# A nanobody interface with a Sulfurimonas polymerase-family protein

The target is a DNA polymerase III alpha subunit NTPase domain-containing protein from Sulfurimonas, possibly just one domain of it: MSNKYHYKAYKEGLLQRMAIQGLREKIDPSDENYAEYEKVIKKEISTLEKIKFDGYMLLLADVVLVSREISGFVSCFGSIQNSLTAFVLDIVDVYEFDKNNFKNFTPFAKKPVVNILISSYANGGCVGYIKHKYPDLIKKVKKRTIIFNDDLIIKFIDLGIEIKVKETQE

The starting nanobody is: QVQLVETGGGLVQPGGSLRLSCTASGFISKYYLPTWYRQAPGKQRELVAVINSGGTYTNYTDSVRGRFTISRDNTKNMVYLQMNSLKPEDTAVYYCNVAYSESWGQGTQVTVSS

Folding the sequences together gives this model.
């Protein structure tokens, strides 16, 4: 299952193309470190491909995008927090900038866990989207936790507080 | 580390108002979720308010709802917390962050005392 998704993403070079485009959209190409950002992203993607996680990065980008649309906001954190690739794909909100010591993305020591903060009312829709689009990758769904084979865990978390949607913008 | 710097704290009497500001450095997504937290002496840090990138969704802890307003100015990359009708129990160090980040700034002290 995961090998099939990895194989398609790898053969098409899709993760690299999306990440480079994301970099161009987020960081001014005249930034003195732009070439280094590209180098970091390419090294990260090579690592993700070797561990067959490149397809799951695309899955995370899709899930976070759709979750943002359903929930009105997301914040995504966890095992991928230090990935510049995850940042340029809009998976995570921030990336630690240290021009003197860019963090290397290392292979996961254990099954990655990605937490996605959402509005409490959105959990059914977000879980439902994943079940509809990626049924063949799912080993187990337990409430707000989705286990993707032996490869990834996604946990939806809410703030435990009411979110007010403004009808007329003030 | 992304640096989020809080300003605008001070000493105020009960019923008073303060406006806190948050500025950010480093790489920040246009979708980032600015969040205000506070920590009173001897207590755990708690979420106070959150706003999404478009300003169309806000959220508040129940104890401040109706008194505090979170807002943002994306042209200046600024996030604000307007605090009205302040109470002694609002006394705390206030922090601006992205939700559930483990990287914290110095915060800004708010003291509400008669």
């Amino acid at each position: 299952m995961s090998n099939k998704y990895h194989y398609k993403a790898y053969k098409e070079g899709l993760l690299q193309r999306m990440a480079i485009q994301g970099l161009r959209e987020k960081i001014d190409p005249s930034d003195e470190n732009y070439a280094e950002y590209e180098k970091v992203i390419k090294k990260e993607i090579s690592t993700l491909e070797k561990i067959k996680f490149d397809g799951y990065m695309l899955l995370l980008a899709d899930v976070v995008l759709v979750s943002r649309e359903i929930s009105g906001f997301v914040s995504c954190f966890g095992s991928i927090q230090n990935s510049l690739t995850a940042f340029v794909l809009d998976i995570v909100d921030v990336y630690e900038f240290d021009k003197n010591n860019f963090k290397n993305f290392t292979p996961f020591a254990k099954k990655p866990v990605v937490n996605i903060l959402i509005s409490s009312y959105a959990n059914g829709g977000c879980v439902g989207y994943i079940k509809h689009k990626y049924p063949d990758l799912i080993k187990k769904v337990k409430k707000r936790t989705i286990i993707f084979n032996d490869d990834l865990i996604i946990k939806f978390i809410d703030l435990g507080i009411e979110i007010k949607v403004k009808e007329t913008q003030e | 580390q992304v640096q989020l710097v809080e300003t605008g704290g001070g000493l105020v009497q009960p019923g008073g108002s303060l406006r806190l500001s948050c500025t950010a450095s480093g790489f920040i997504s246009k979708y980032y979720l600015p969040t205000w937290y506070r920590q009173a002496p001897g207590k755990q840090r708690e979420l106070v308010a959150v706003i999404n990138s478009g300003g169309t969704y806000t959220n508040y802890t129940d104890s401040v709802r109706g008194r505090f307003t979170i807002s943002r100015d994306n042209t200046k990359n600024m996030v604000y917390l307007q605090m009205n009708s302040l109470k002694p129990e609002d006394t705390a160090v206030y922090y601006c962050n992205v939700a559930y980040s483990e990287s914290w700034g110095q915060g800004t002290q708010v003291t509400v005392s008669s």

The site includes target strand residues Ser75, Phe77 and Leu117, a loop at Gly72 and Phe73, and another running through Asp93 to Phe97. Binder Phe27 sits among target Ile27, Tyr37, Phe87, Tyr95 and Phe97. Numbering is sequential along each chain, not an antibody scheme.

Every structure and binding effect here is computed, not measured. Each round mutates the best binder so far, the incumbent.

## CDR1 and CDR3 at the target strands

Round 1 makes Ile28→Thr and Leu33→Phe, and predicted binding is far worse than the incumbent's. In CDR1, Ile28 only grazes the target, while Leu33 rests on target Phe73 and Ser75. A rigid ring may not fit there, but the variant has no reliable pose to check.

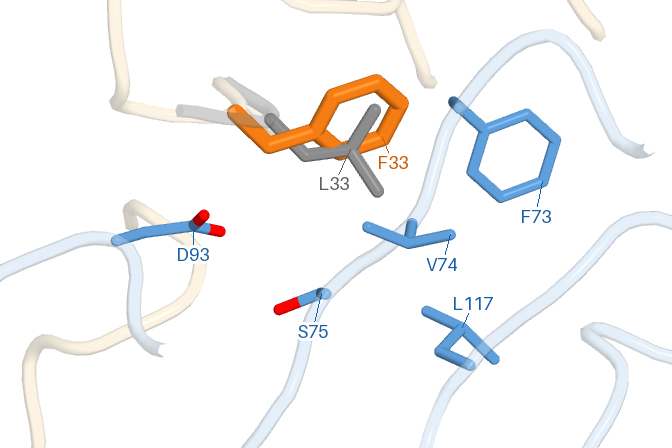
Leu33→Phe overlaid on the earlier pose near target Phe73 and Ser75, with the old side chain gray, the new one orange and target residues blue. Each close-up shows one of several predicted models, with close polar atoms joined by dashes; the text follows the consensus of the predictions, so the two can differ.

In round 2, Ala99→Leu with Tyr100→Asn is predicted to be strongly unfavorable. In CDR3, Ala99 skims target Ser75 and Leu117, and Tyr100 lies against target Phe77 and Leu117. Asparagine offers that greasy patch little, though the uncertain docking leaves the cause open.

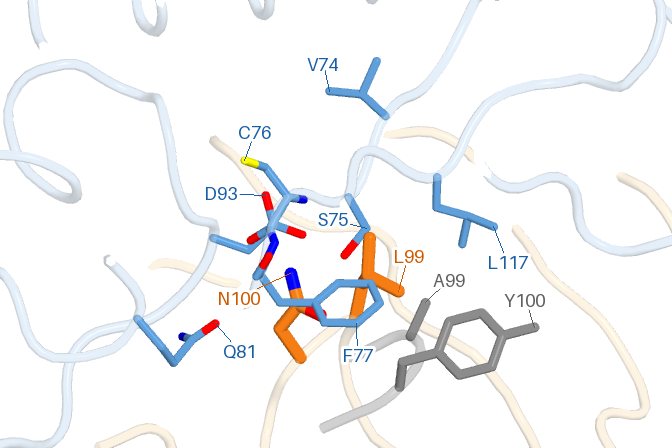
Ala99→Leu and Tyr100→Asn overlaid on the earlier pose near target Phe77 and Leu117.

For round 3, the modeled complex suggests that Leu33→Ile with Gly54→Ser greatly loosens binding. Isoleucine keeps the hydrophobic character next to target Phe73, and CDR2's Gly54 has no lasting contact to lose. No dependable pose emerges, and the old contacts don't explain why.

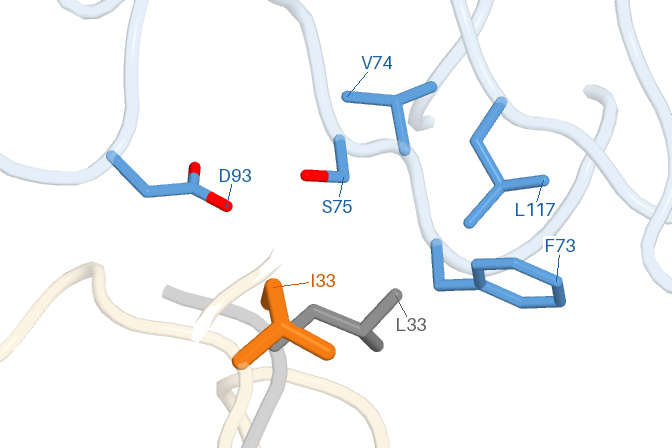
Leu33→Ile overlaid on the earlier pose near target Phe73 and Ser75.

Round 4, Leu33→Arg with Thr56→Lys, likely gives a much poorer binder. One positive charge replaces the leucine against target Phe73, and another goes where Thr56 brushes target Lys166. Burial or repulsion could each be costly, but the binder's placement is too uncertain to say.

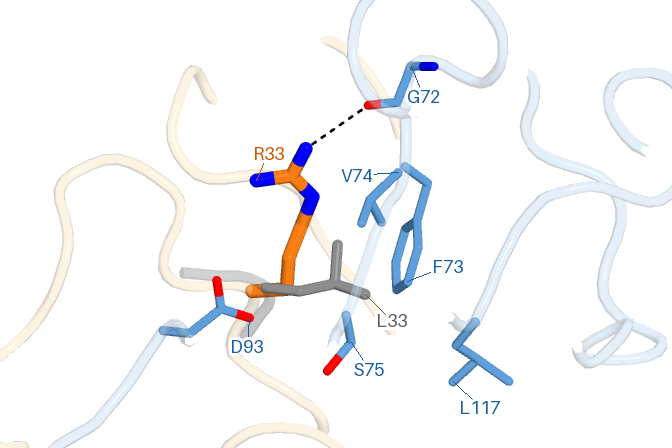
Leu33→Arg with target Phe73, Val74 and Ser75.

## CDR2 and the far end of CDR3

Round 5 brings Tyr57→Asp and Glu102→Ser, and the computed call is greatly improved binding. Tyr57 lies on target Gly72, Ile163 and Val165, whereas Asp57 meets target Phe73, as binder Val50 now does too. Position 102 makes no consistent contact before or after.

Losing the bulky ring may let CDR2 settle against the target. Removing a glutamate may also help near such an acidic loop, and the two effects can't be separated. Both mutations carry forward.

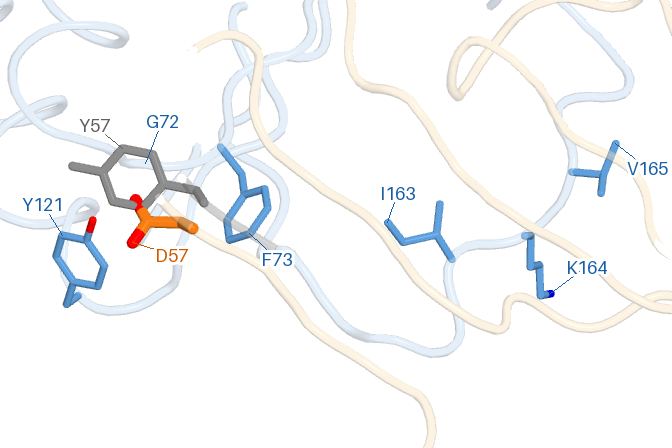
Tyr57→Asp with target Gly72, Phe73, Ile163 and Val165.

When round 6 puts in Tyr100→Pro and Ser102→Thr, predicted affinity falls sharply, with no convincing complex. Tyr100 covers target Phe77 and Leu117, while Ser102 has no regular partner. Proline restricts the backbone and removes its NH, which may distort CDR3.

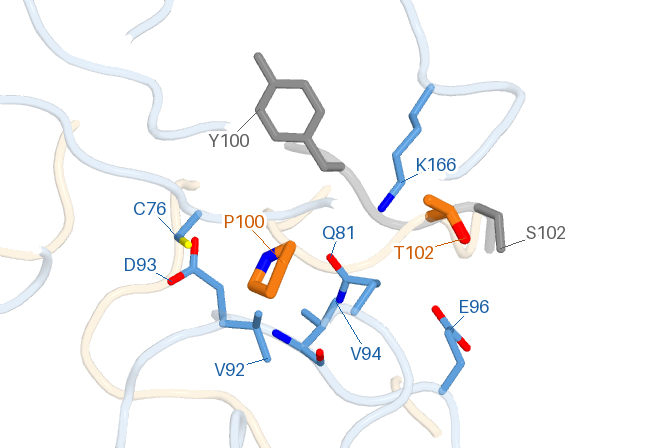
Tyr100→Pro and Ser102→Thr overlaid on the earlier pose near target Gln81, Val94 and Glu96.

After round 7's Asn52→Gln and Tyr100→Phe, predicted binding is much worse than the incumbent's. Phe100 keeps target Phe77 and Leu117 and adds Ser75. Gln52 still touches target Phe73 but loses Asn52's hydrogen bond to the target Gly72 backbone, and binder Asp57 leaves Phe73. The longer amide is the natural suspect, though it is not tested alone.

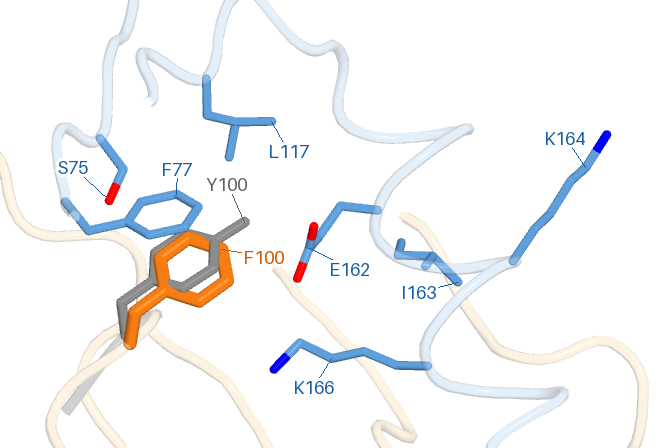
Tyr100→Phe with target Ser75, Phe77 and Leu117.

## CDR1 and the start of CDR3

In round 8, Ile28→Leu with Tyr31→Phe is computed to be highly unfavorable. Ile28 now leans on target Val94, and Tyr31 on target Arg68 and Asp90. The tyrosine hydroxyl may suit those charged neighbors, but the variant does not dock clearly enough to confirm that.

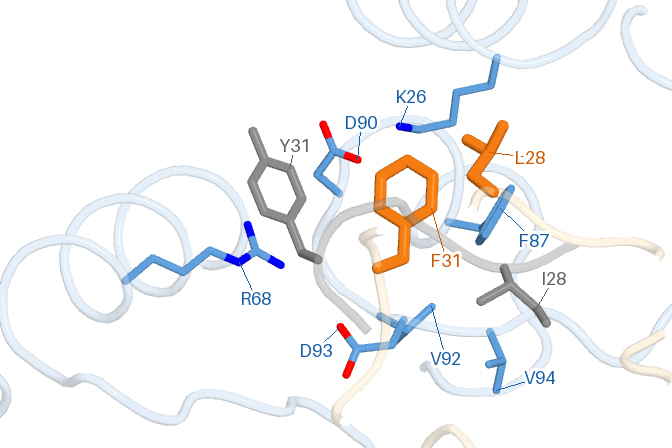
Ile28→Leu and Tyr31→Phe overlaid on the earlier pose near target Arg68, Asp90 and Val94.

The model suggests that round 9's Ile28→Tyr and Leu33→Val loosen binding severely, leaving the pose unresolved. Tyrosine may crowd the spot beside target Val94, and valine has less reach toward target Phe73 than leucine.

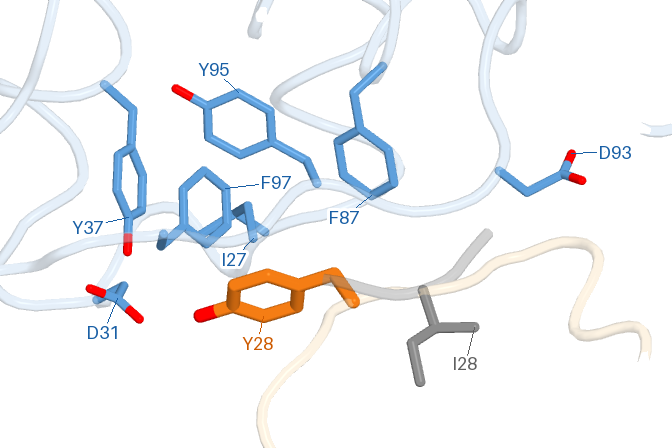
Ile28→Tyr with target Phe87, Asp93 and Tyr95.

Round 10, Pro34→Met with Ala99→Phe, likely gives a better binder. Ala99 hardly reaches target Ser75, but Phe99 spreads over target Phe77, Leu117 and Leu159. Binder Val50 also gains target Leu159, Asp57 gains Gly72, and Tyr100 gains Gln81.

An aromatic ring filling that hydrophobic patch is a plausible explanation. Position 34 has no stable target contact either way, though replacing proline could reshape CDR1. Both mutations are kept.

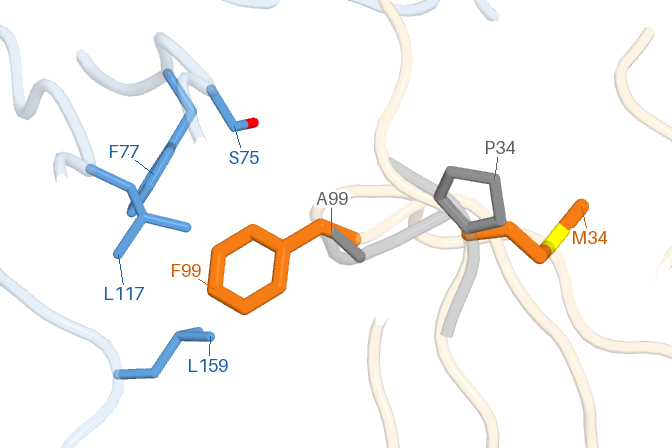
Pro34→Met and Ala99→Phe with target Phe77, Leu117 and Leu159.

## Around the target's Gly72 and Asp93

Round 11 makes Ser29→Arg and Asn52→Gly, and the computed call is greatly weakened binding. In CDR1, Ser29 nestles against target Asp93 with a backbone-to-backbone hydrogen bond, where arginine may be too large despite its complementary charge. Glycine cannot make Asn52's side-chain bond to target Gly72. No trustworthy pose results.

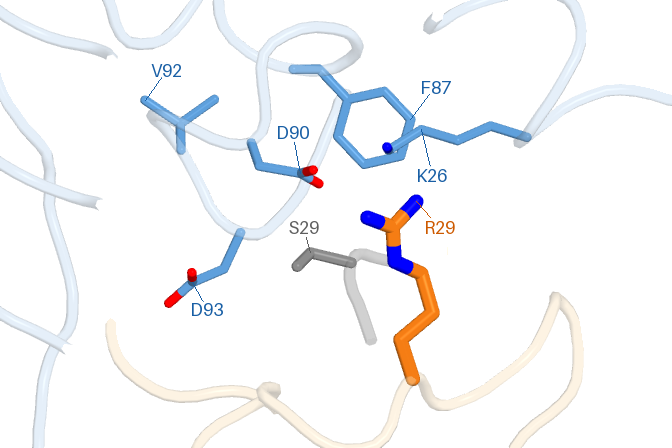
Ser29→Arg overlaid on the earlier pose near target Phe87 and Asp93.

With Phe99→Leu and Tyr100→Asn in round 12, expected affinity drops steeply and the docking becomes unreliable. This removes both rings touching target Phe77, along with Tyr100's contact with target Gln81. The same pair of residues fares badly in round 2, so neither can be blamed alone.

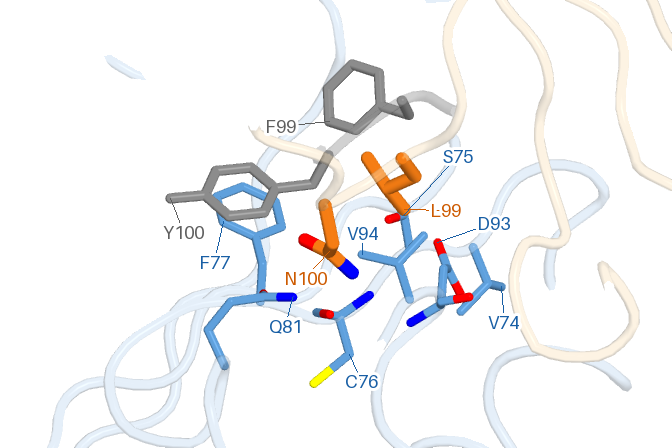
Phe99→Leu and Tyr100→Asn overlaid on the earlier pose near target Phe77 and Gln81.

After Val50→Ala and Asn52→Met in round 13, predicted binding is far below the incumbent's. In CDR2, alanine offers less surface to target Phe73 and Leu159, and methionine cannot donate the hydrogen bond to target Gly72. Either loss might explain the ill-defined complex.

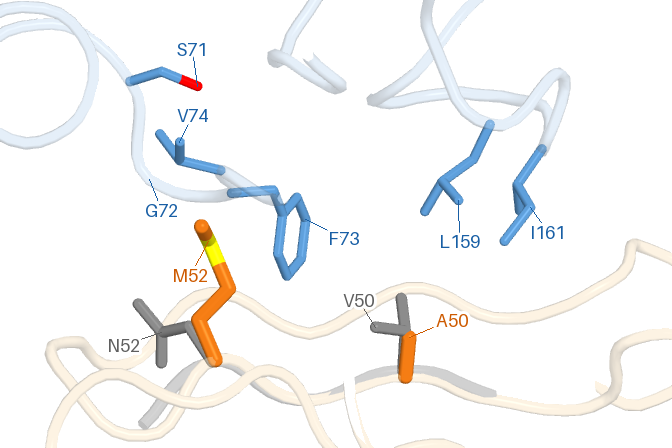
Val50→Ala and Asn52→Met overlaid on the earlier pose near target Gly72, Phe73 and Leu159.

In round 14, Tyr31→Gly with Val50→Arg is predicted to be very unfavorable. Glycine removes the ring lying on target Arg68 and Asp90, while arginine brings charge to the nonpolar spot by target Phe73 and Leu159. Both are plausible costs, but the model finds no firm placement.

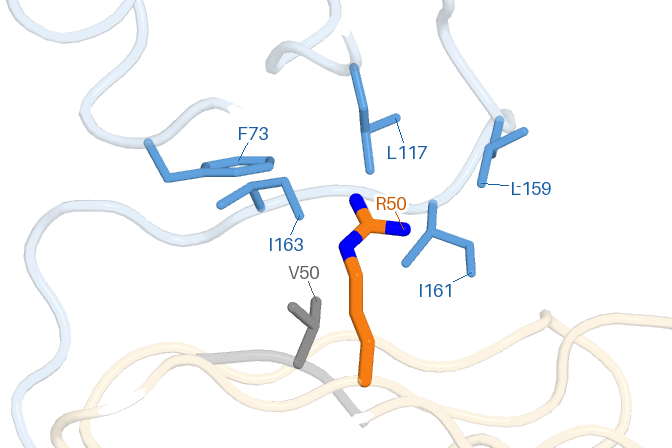
Val50→Arg with target Phe73, Leu117 and Leu159.

## The CDR1 and CDR3 junction

For round 15, the modeled complex suggests that Leu33→Ile with Tyr100→Gly tightens binding. Ile33 keeps target Phe73 but gives up Val74 and Ser75. Gly100 loses the tyrosine's packing on target Phe77 and Gln81, only skimming Gln81, Val94 and Glu96. Binder Ser103 gains a backbone hydrogen bond to target Glu96, and Asn52 now presses on Gly72 as Asp57 leaves it.

With Phe99 covering the hydrophobic patch, glycine may free CDR3 to approach the acidic loop. Ile33 also appears in round 3, so that loss probably reflects Gly54→Ser or the different background. Both mutations carry forward.

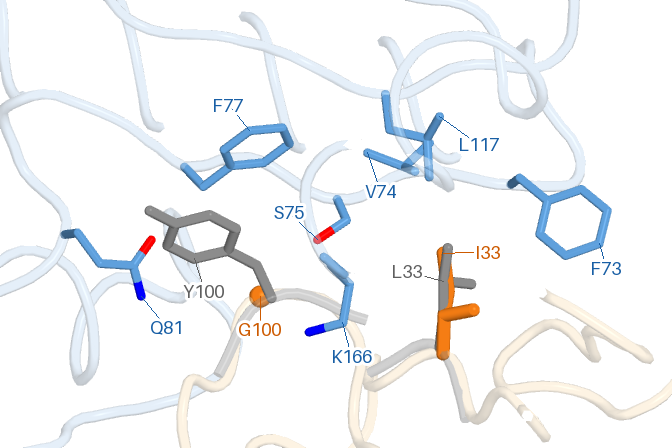
Leu33→Ile and Tyr100→Gly with target Phe73, Phe77 and Gln81.

Round 16, Ser29→Ile with Val98→Ile, likely gives a far poorer binder, with no credible pose. Ser29's side chain now also hydrogen-bonds to target Asp93, which isoleucine cannot do. In CDR3, the extra carbon at 98 may crowd the existing contact with target Val94.

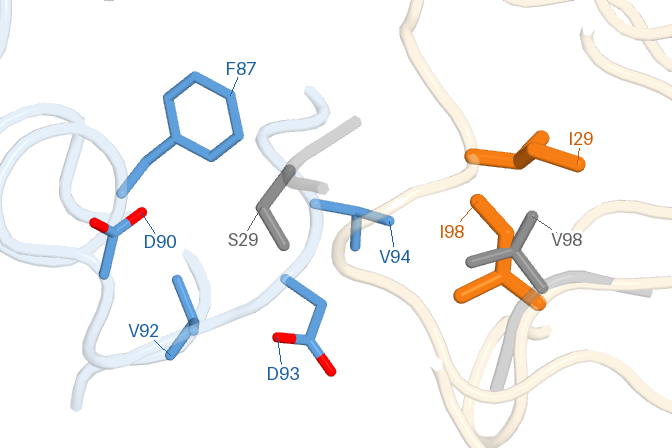
Ser29→Ile and Val98→Ile overlaid on the earlier pose near target Asp93 and Val94.

Round 17 makes Ser29→Asn and Ile33→Thr, and the computed call is weakened binding. Asn29 keeps the backbone bond to target Asp93 and adds hydrogen bonds to target Lys26 and the backbones of Phe87 and Val92, but loses the side-chain bond to Asp93. Thr33 still touches target Phe73, with a more polar surface. Either trade may outweigh the new bonds.

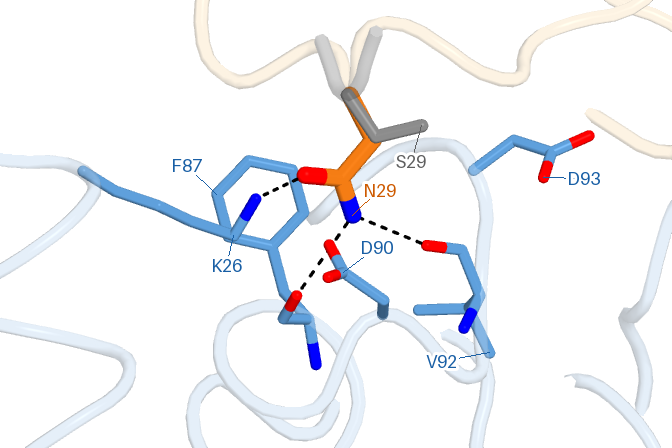
Ser29→Asn with target Lys26, Phe87, Val92 and Asp93.

## What this target wants

The best design comes from round 15 and is predicted to bind far better than the start, with a confidently modeled interface. It carries Leu33→Ile, Pro34→Met, Tyr57→Asp, Ala99→Phe, Tyr100→Gly and Glu102→Ser.

Final sequence: QVQLVETGGGLVQPGGSLRLSCTASGFISKYYIMTWYRQAPGKQRELVAVINSGGTDTNYTDSVRGRFTISRDNTKNMVYLQMNSLKPEDTAVYYCNVFGSSSWGQGTQVTVSS

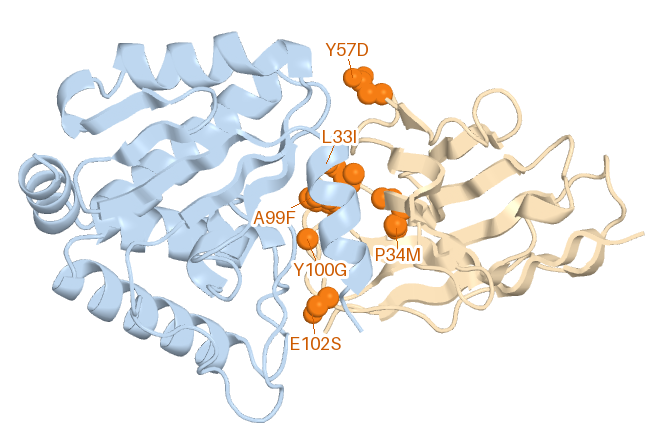
The final complex, with the target pale blue, the binder pale orange and side chains that differ from the start as orange spheres.

The predictions favor aromatic rings on two hydrophobic patches. Binder Phe99 covers target Ser75, Phe77 and Leu117, and Phe27, never mutated, sits among target Ile27, Tyr37, Leu84, Phe87, Tyr95 and Phe97. They also favor modest aliphatic side chains, with Ile33 and Val50 on target Phe73 and Val98 on target Val94. Asp57 joins the group at Phe73, and Tyr31 lies on target Arg68 and Asp90.

The favored polar contacts use short side chains: Ser29 to target Asp93, Asn52 to the target Gly72 backbone, and serines 101 to 103 to target Glu96. Glycine suits binder position 100 in the design that has Phe99.

The changes to avoid appear to be arginine at 33 or 50, larger residues at 29, proline or asparagine at 100, and replacing Ile28, Tyr31 or Asn52. Every round pairs two mutations, so these preferences remain inferences from the predictions.